# Side-chain changes in a minibinder against phosphoenolpyruvate-protein phosphotransferase

The target is a phosphoenolpyruvate-protein phosphotransferase from Enterobacteriaceae, possibly just one domain of it.

Target sequence: MLNQFAPEKEVRPLLALENIFVGEPLNNKEQVIQFLCGNLGVNGRTEHPFELEEDVWQREEIVTTAVGFGVAIPHTKSQWIRHSSISIARLAQPVDWQSEMGDVELVIMLTLGADEGINHVKVFSQLARKLVNKNFRQSLFAASDTDSILALLEAELTF

Starting binder, 79 residues: SLDELYEELKKYFDEGDQLIAKLIIDKAKKLKGTKEERIEWLKNQFKSFLDYFKKRPSSNVKITDEEMDKLIEKYIKND

Co-folded model of the target and the binder:
Amino acid sequence: MLNQFAPEKEVRPLLALENIFVGEPLNNKEQVIQFLCGNLGVNGRTEHPFELEEDVWQREEIVTTAVGFGVAIPHTKSQWIRHSSISIARLAQPVDWQSEMGDVELVIMLTLGADEGINHVKVFSQLARKLVNKNFRQSLFAASDTDSILALLEAELTF
Amino acid sequence: SLDELYEELKKYFDEGDQLIAKLIIDKAKKLKGTKEERIEWLKNQFKSFLDYFKKRPSSNVKITDEEMDKLIEKYIKND
């Protein structure tokens, strides 16, 4: 009984509409990362959004997470995440990701924890592999709303 | 009202923190429950996020938990 009232009662899917944004007024890399980590705090995916944000930044400082074609995949495996999450921001305008890969218009942030059944390597590699596909990227950029983005990701990714 | 609360809160937060405050307000608009339940939820959320904002080196938070609680009550309870 007691263990069933803990985080396990709140098993949550990697993809959720509440973590997908289109057209938010996010003007720089710092605001994007802050906003997405803060959102995970508001939605109970972390109790420690500042510490989570620090883990994302530590990974960013190693090597750019911009992958080209207007896309970045900031990511971390973090003790501060309660429920592994994929967060998406399709930006209202290009944002400097502080890299040689060009500006970014689509951010897909992976914050993965020790959740049972989540294969960190599989999630990242699946996502990265799909984002090499031009048709998939074009579909994400053409999506008119957050429901459409969710549907595209759910159709293409298996977790 | 929640919109009036947000406009007042903007005075105490930097631009990035304002965006997160807006997320809290927008989620509160969707909550089901009594006015008192909404007030308590808002107080708990902002207590957690004031601690988060204060940890950020660039954040200049100029409101205490007690002042926040009073604003929430003012704009939600007495509306």
């Amino acid at each position: 009984m007691l263990n069933q009232f803990a985080p396990e009662k709140e098993v949550r899917p990697l993809l959720a509409l509440e973590n997908i944004f289109v057209g938010e007024p996010l003007n720089n890399k710092e605001q994007v990362i802050q906003f997405l980590c803060g959102n995970l705090g508001v939605n109970g995916r972390t109790e420690h959004p500042f510490e989570l944000e620090e883990d994302v930044w530590q990974r960013e400082e190693i090597v750019t997470t911009a992958v080209g074609f207007g896309v970045a995949i900031p990511h971390t495996k973090s003790q501060w995440i309660r429920h592994s999450s994929i967060s998406i921001a399709r930006l209202a305008q290009p944002v400097d990701w502080q890299s040689e890969m060009g500006d970014v218009e689509l951010v897909i942030m992976l914050t993965l924890g020790a959740d049972e059944g989540i294969n960190h390597v599989k999630v990242f590699s699946q996502l990265a592999r799909k984002l090499v596909n031009k048709n998939f990227r074009q579909s994400l950029f053409a999506a008119s709303d957050t429901d459409s983005i969710l549907a595209l990701l759910e159709a293409e990714l298996t977790f | 009202s929640l919109d009036e609360l947000y406009e007042e809160l903007k005075k105490y937060f930097d631009e990035g923190d304002q965006l997160i405050a807006k997320l809290i307000i927008d989620k509160a608009k969707k909550l089901k429950g009594t006015k008192e339940e909404r007030i308590e939820w808002l107080k708990n959320q902002f207590k957690s996020f004031l601690d988060y904002f204060k940890k950020r080196p660039s954040s200049n938070v100029k409101i205490t938990d007690e002042e926040m609680d009073k604003l929430i009550e003012k704009y939600i309870k007495n509306d």

The site is mostly helical. One stretch of the target presents Gln31, Gln34, Phe35, Gly38, Gly41, Val42 and Asn43, and a neighbouring one presents Pro49, Phe50, Glu51 and Glu53. The binder faces them with its second and third helices and the loop that follows. Every structure and outcome here comes from a computational prediction, and none has been tested experimentally.

1. The first mutant has isoleucine in place of Ser48, in the binder's third helix. Predicted binding is much stronger than for the starting design. The serine makes no steady contact, whereas isoleucine rests against target Pro49, and covering that nonpolar ring is the likely benefit. Elsewhere, binder Lys27 gains a salt bridge to target Glu18 and binder Tyr52 a hydrogen bond to the backbone of target Gln34, while binder Arg56 leaves target Phe50. This mutant becomes the current lead.

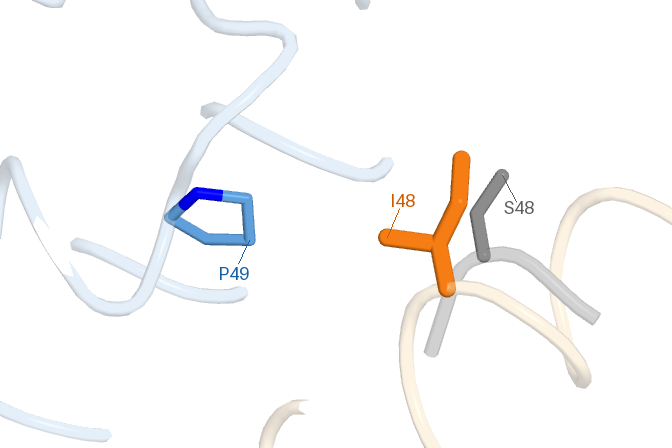
Isoleucine in place of Ser48, near target Pro49, with the old side chain gray, the new one orange and the target's residues blue. Dashes in these pictures mark polar contacts in a single prediction; the text counts only contacts that most of the models share.

2. Two changes come together in the second helix, phenylalanine in place of Leu23 and arginine in place of Lys27. The calculation strongly disfavors the pair. In the current lead, the leucine lies against target Phe21, Phe35 and Asn39, and the lysine reaches target Glu18, Val42 and Asn43. The mutant cannot be placed reliably on the target, so there are no new contacts to interpret. The bulkier side chains may not fit, but neither can be singled out.

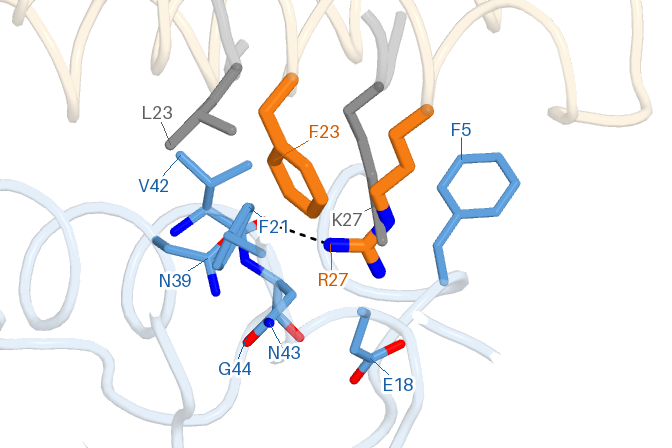
Phenylalanine in place of Leu23 and arginine in place of Lys27, with target Glu18, Phe21, Asn39, Val42 and Asn43.

3. With proline in place of Asp17 in the second helix and tryptophan in place of Phe53 in the third, predicted binding is greatly reduced. The aspartate's hydrogen bond to target Gln34 disappears, although tryptophan meets that glutamine more fully than phenylalanine does. Binder Phe49 also comes away from target Gly38, Gly41 and Val42. Proline could disturb its helix, or the large indole could prop the surfaces apart.

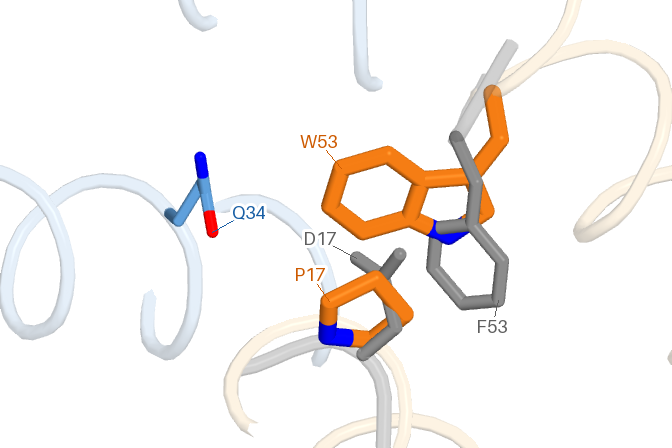
Proline in place of Asp17 and tryptophan in place of Phe53, with target Gln34.

4. Tyrosine in place of Phe49, in the third helix, makes predicted binding much weaker. Both rings cover target Gly38, Gly41, Val42 and Pro49, and the tyrosine adds hydrogen bonds to the backbone of Gly38 and Val42. However, binder Ile48 loses its contact with target Pro49. Making room for the hydroxyl probably costs more than those bonds return.

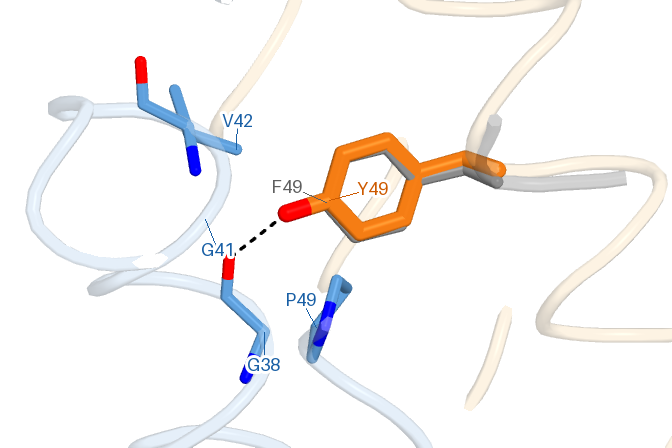
Tyrosine in place of Phe49, with target Gly38, Gly41, Val42 and Pro49.

5. In the loop after the third helix, glutamine in place of Arg56 is strongly disfavored by the calculation. Arginine forms salt bridges with target Glu30 and Glu53 and leans on Gln34, while glutamine manages only a hydrogen bond to Glu53. A neutral amide seems a poor substitute for a long, positive side chain beside these carboxylates.

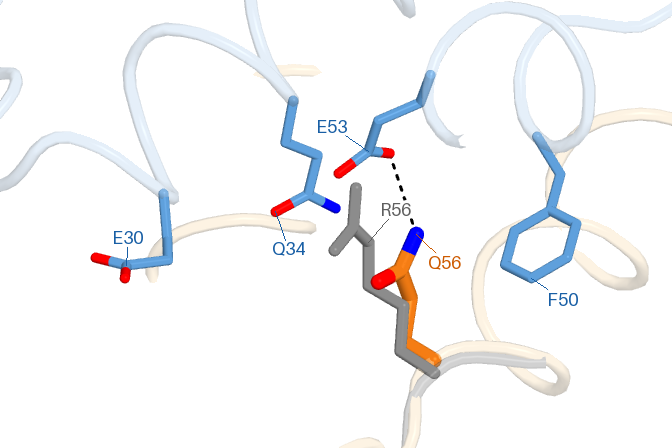
Glutamine in place of Arg56, with target Glu30, Gln34, Phe50 and Glu53.

6. Further along that loop, glycine in place of Ser58 leaves predicted binding essentially unchanged. Neither residue has a steady hold on the target, and a new contact between binder Tyr52 and target Gly38 makes no evident difference. The current lead keeps its serine.

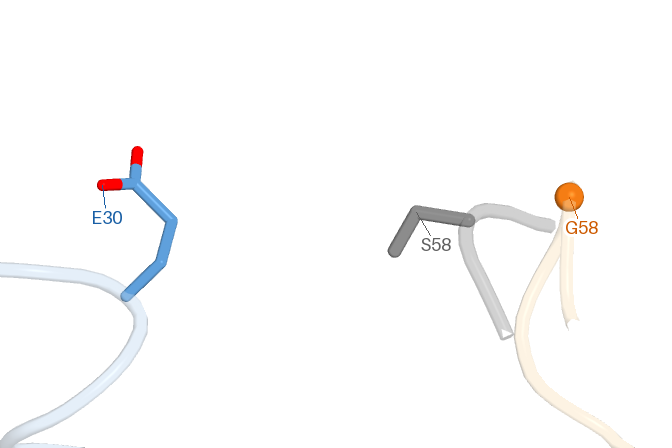
Glycine in place of Ser58, with target Glu30.

7. The next mutant has methionine in place of Phe53, in the third helix. Predicted binding is sharply reduced. The phenylalanine only grazes target Gln34, and methionine has no lasting contact. Yet the binder shifts: its Asp17 and Ile20 both lose target Gln34 and its Phe49 loses target Gly38, which its Tyr52 now touches. The ring at position 53 may therefore help position the residues around it.

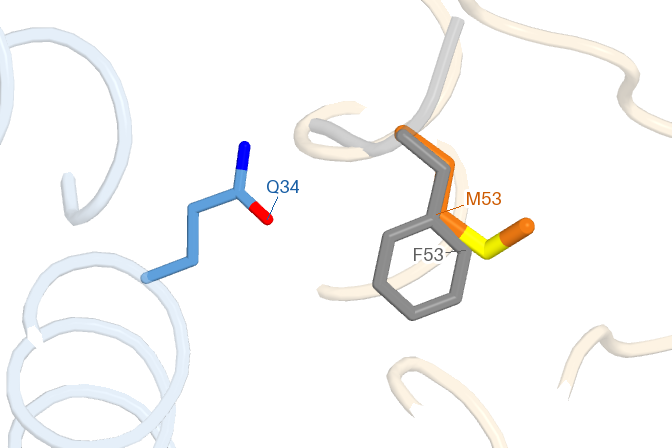
Methionine in place of Phe53, with target Gln34.

8. Back in the loop, threonine in place of Arg56 gives weaker predicted binding. The salt bridges to target Glu30 and Glu53 go, and the short side chain merely brushes target Gln34 and Phe50. This again suggests a need for charge and reach, though the contacts do not explain why threonine costs less than glutamine.

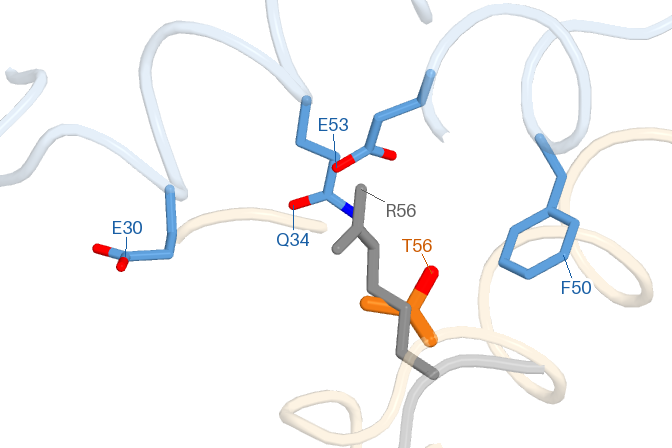
Threonine in place of Arg56, with target Glu30, Gln34, Phe50 and Glu53.

9. With glutamate in place of Lys27, in the second helix, predicted binding is far weaker. Contact with target Val42 survives, but the salt bridge to Glu18 and the hydrogen bond to Asn43 do not. Reversing the charge presumably turns attraction to target Glu18 into repulsion.

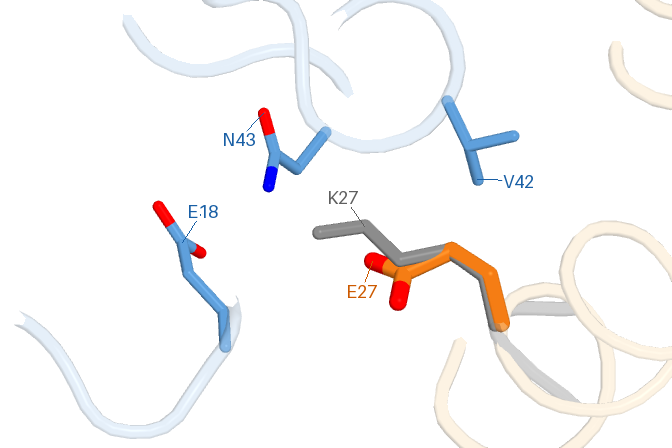
Glutamate in place of Lys27, with target Glu18, Val42 and Asn43.

10. Earlier in the same helix comes leucine in place of Gly16, and predicted binding is about the same. Glycine hardly reaches target Gln31 and Gln34, whereas leucine lies against both and against Phe35. Binder Leu23 also picks up target Val42. The added contact brings no clear benefit, and the change is not kept.

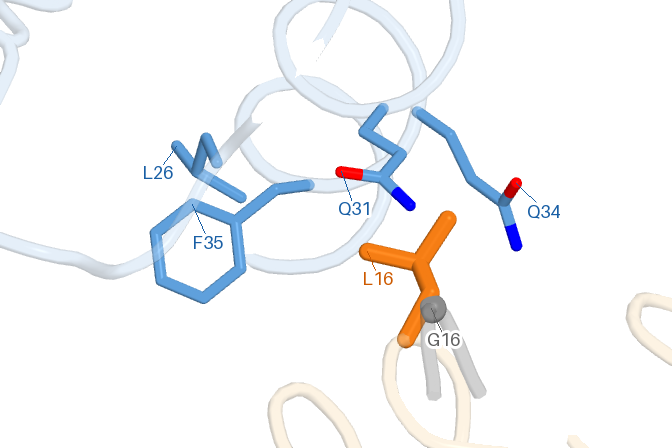
Leucine in place of Gly16, with target Leu26, Gln31, Gln34 and Phe35.

11. This mutant combines threonine in place of Ala21, in the second helix, with glutamine in place of Phe49, in the third. Predicted binding is improved. Position 21 has no steady target contact before or after. Glutamine trades the ring's broad packing for a hydrogen bond to the backbone of target Gly38. Nearby, binder Gln45 bonds to the backbone of target Gly41, and binder Tyr52 settles against target Gln34 and Gly38. Glycines leave the backbone accessible, and a flexible amide may reach it without the crowding suspected for tyrosine. Neither change is tested alone, however, and both pass into the current lead.

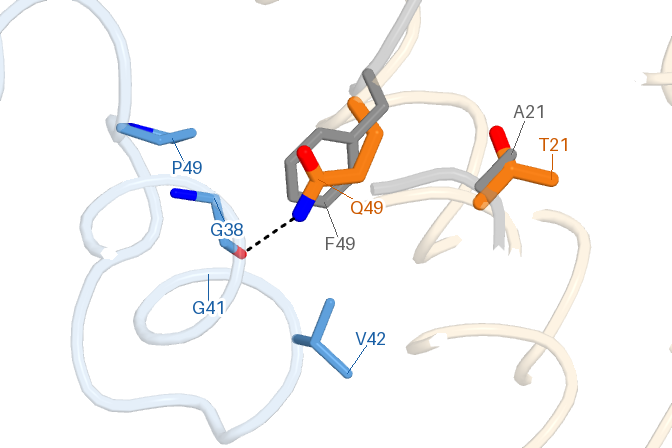
Glutamine in place of Phe49 and threonine in place of Ala21, with target Gly38, Gly41, Val42 and Pro49.

12. Isoleucine in place of Leu42, in the binder's third helix, is neither favored nor disfavored. Neither isomer engages the target. Binder Arg56 regains a salt bridge to target Glu53, which the current lead by now lacks, but without evident gain, so leucine stays.

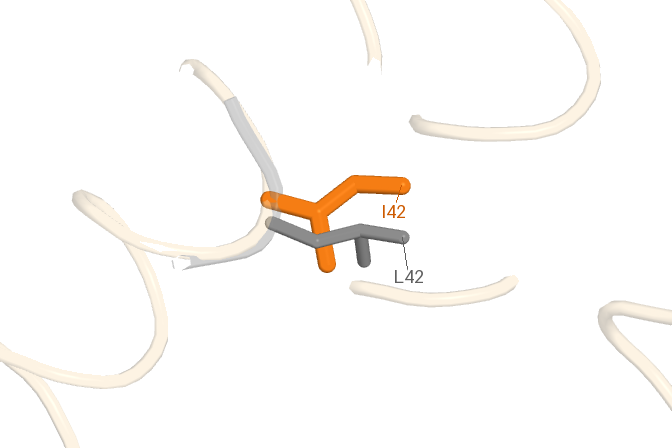
Isoleucine in place of Leu42, with no target residue near enough to be drawn.

13. With asparagine in place of Asp17, in the second helix, predicted binding is effectively unchanged. Both side chains hydrogen-bond to target Gln34, so that contact appears not to need a charge. The aspartate is retained.

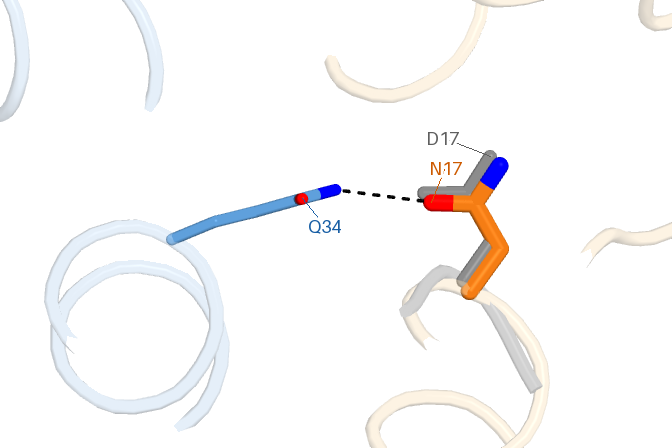
Asparagine in place of Asp17, with target Gln34.

14. At the end of the third helix, arginine in place of Lys55 gives stronger predicted binding. The partners are the same, since either residue lies on target Phe50 and forms a salt bridge with Glu51. The flat guanidinium group may suit an aromatic ring and a carboxylate better, although the contacts alone do not show this. Arg55 joins the current lead.

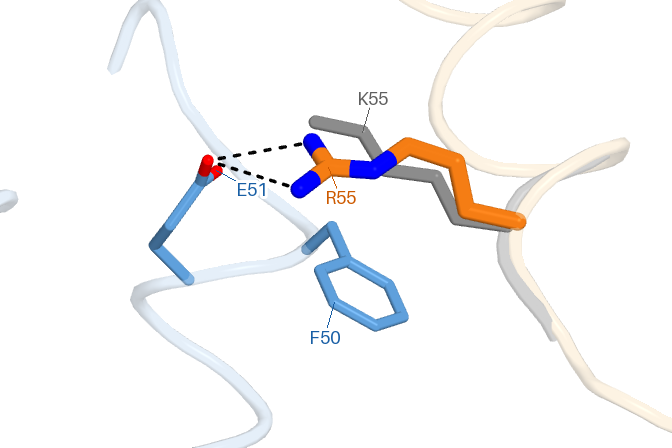
Arginine in place of Lys55, with target Phe50 and Glu51.

15. Leucine in place of Ile24, in the second helix, is paired with leucine in place of Gln45, in the third. Predicted binding is reduced. Position 24 now sits more fully on target Val42, and binder Leu45 and Trp41 both meet target Phe5, but the glutamine's hydrogen bond to the backbone of target Gly41 is gone. That bond may be worth more than the new nonpolar contacts, though either change could be responsible.

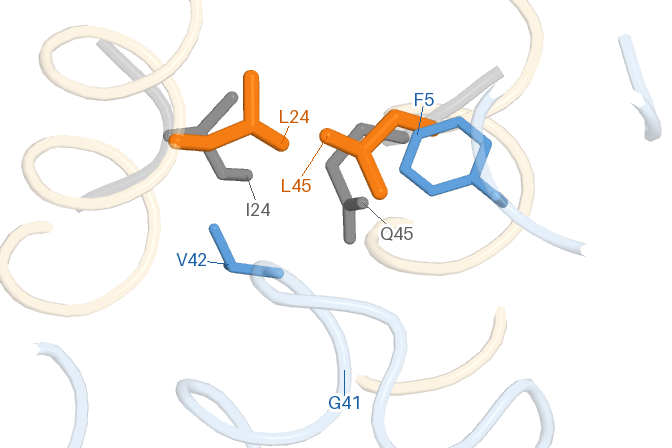
Leucine in place of both Gln45 and Ile24, with target Phe5, Gly41 and Val42.

16. Phenylalanine in place of Leu19, in the second helix, comes with lysine in place of Arg55, in the third. The calculation disfavors this mutant. Leucine touches target Pro25 and Phe35, and the ring extends that to Leu26 and Gln31. Binder Glu15 gains hydrogen bonds to target Asn27 and Gln31, but binder Lys27 loses target Val42 and binder Gln45 its bond to target Gly41. Position 55 keeps its partners. Since the lysine undoes the change in mutant 14, it probably explains at least part of the loss, and the phenylalanine's own effect is uncertain.

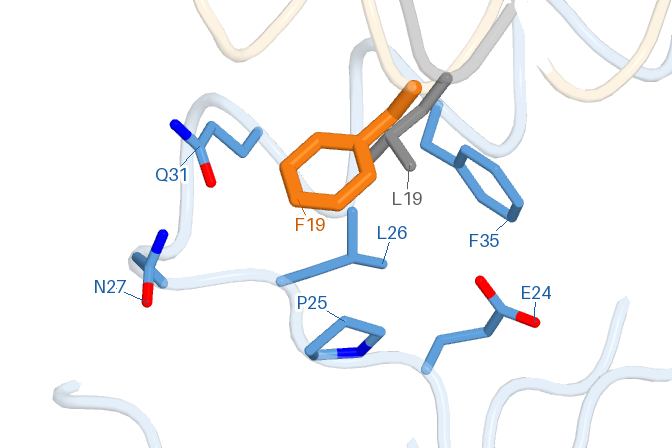
Phenylalanine in place of Leu19, with target Pro25, Leu26, Asn27, Gln31 and Phe35.

17. With tryptophan in place of Tyr52, in the third helix, predicted binding is much weaker. Tyrosine fits among target Gly38, Pro49, Phe50 and Glu53, hydrogen-bonding to Glu53 and to the backbone of Gln34. Tryptophan keeps most of this packing and the Glu53 bond but loses the backbone bond. Binder Gln49 also loses its bond to target Gly38, and binder Arg56 its contact with target Gln34, suggesting that the indole displaces its neighbours.

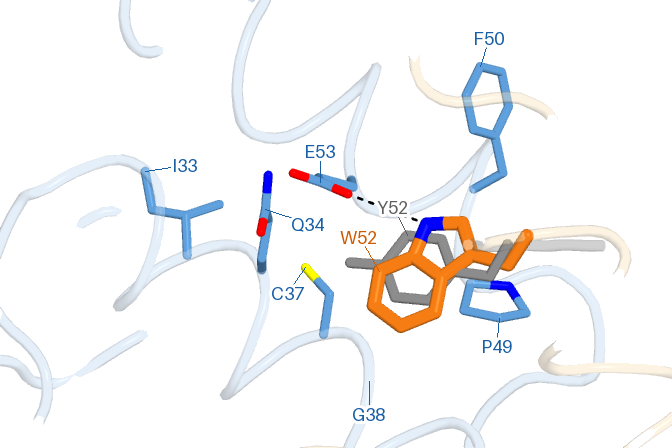
Tryptophan in place of Tyr52, with target Gln34, Gly38, Pro49, Phe50 and Glu53.

The best design overall is mutant 14, which differs from the start by Thr21, Ile48, Gln49 and Arg55. Its predicted binding is much stronger than the starting design's, and its interface is modelled with confidence.

Final sequence: SLDELYEELKKYFDEGDQLITKLIIDKAKKLKGTKEERIEWLKNQFKIQLDYFKRRPSSNVKITDEEMDKLIEKYIKND

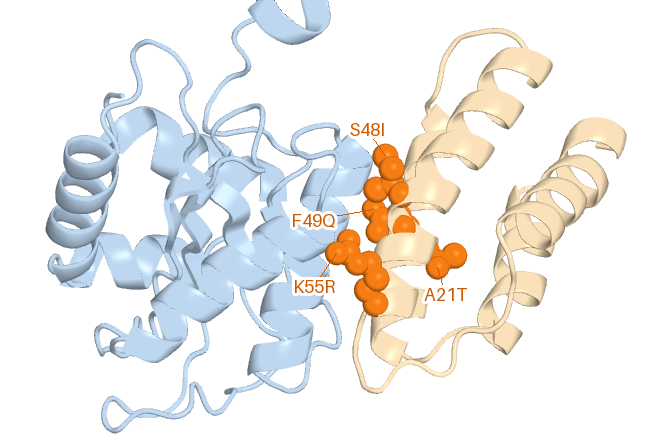
The whole final complex, with the target pale blue, the binder pale orange and the side chains that differ from the start as orange spheres.

On the binder's second helix, the predictions favor a design with aliphatic Leu19, Ile20 and Leu23 around target Phe35, followed by a positive Lys27 for target Glu18 and Asn43. On the third, they favor a nonpolar Ile48 on target Pro49 and a Tyr52 that both packs and hydrogen-bonds. Glutamines at 45 and 49 appear to suit the backbone at the target's glycines, though that evidence comes from paired changes. Arginine is preferred at binder positions 55 and 56, near the target's glutamates, and binder Phe53 is worth keeping despite its slight contact.

The predictions argue against a negative charge at binder position 27, shorter neutral residues at 56, methionine at 53, and enlarging the aromatic side chains at 49 or 52. Extra contact is not enough at this site, and it tends to be disfavored when it costs a neighbouring residue its packing or its hydrogen bond to the target's backbone.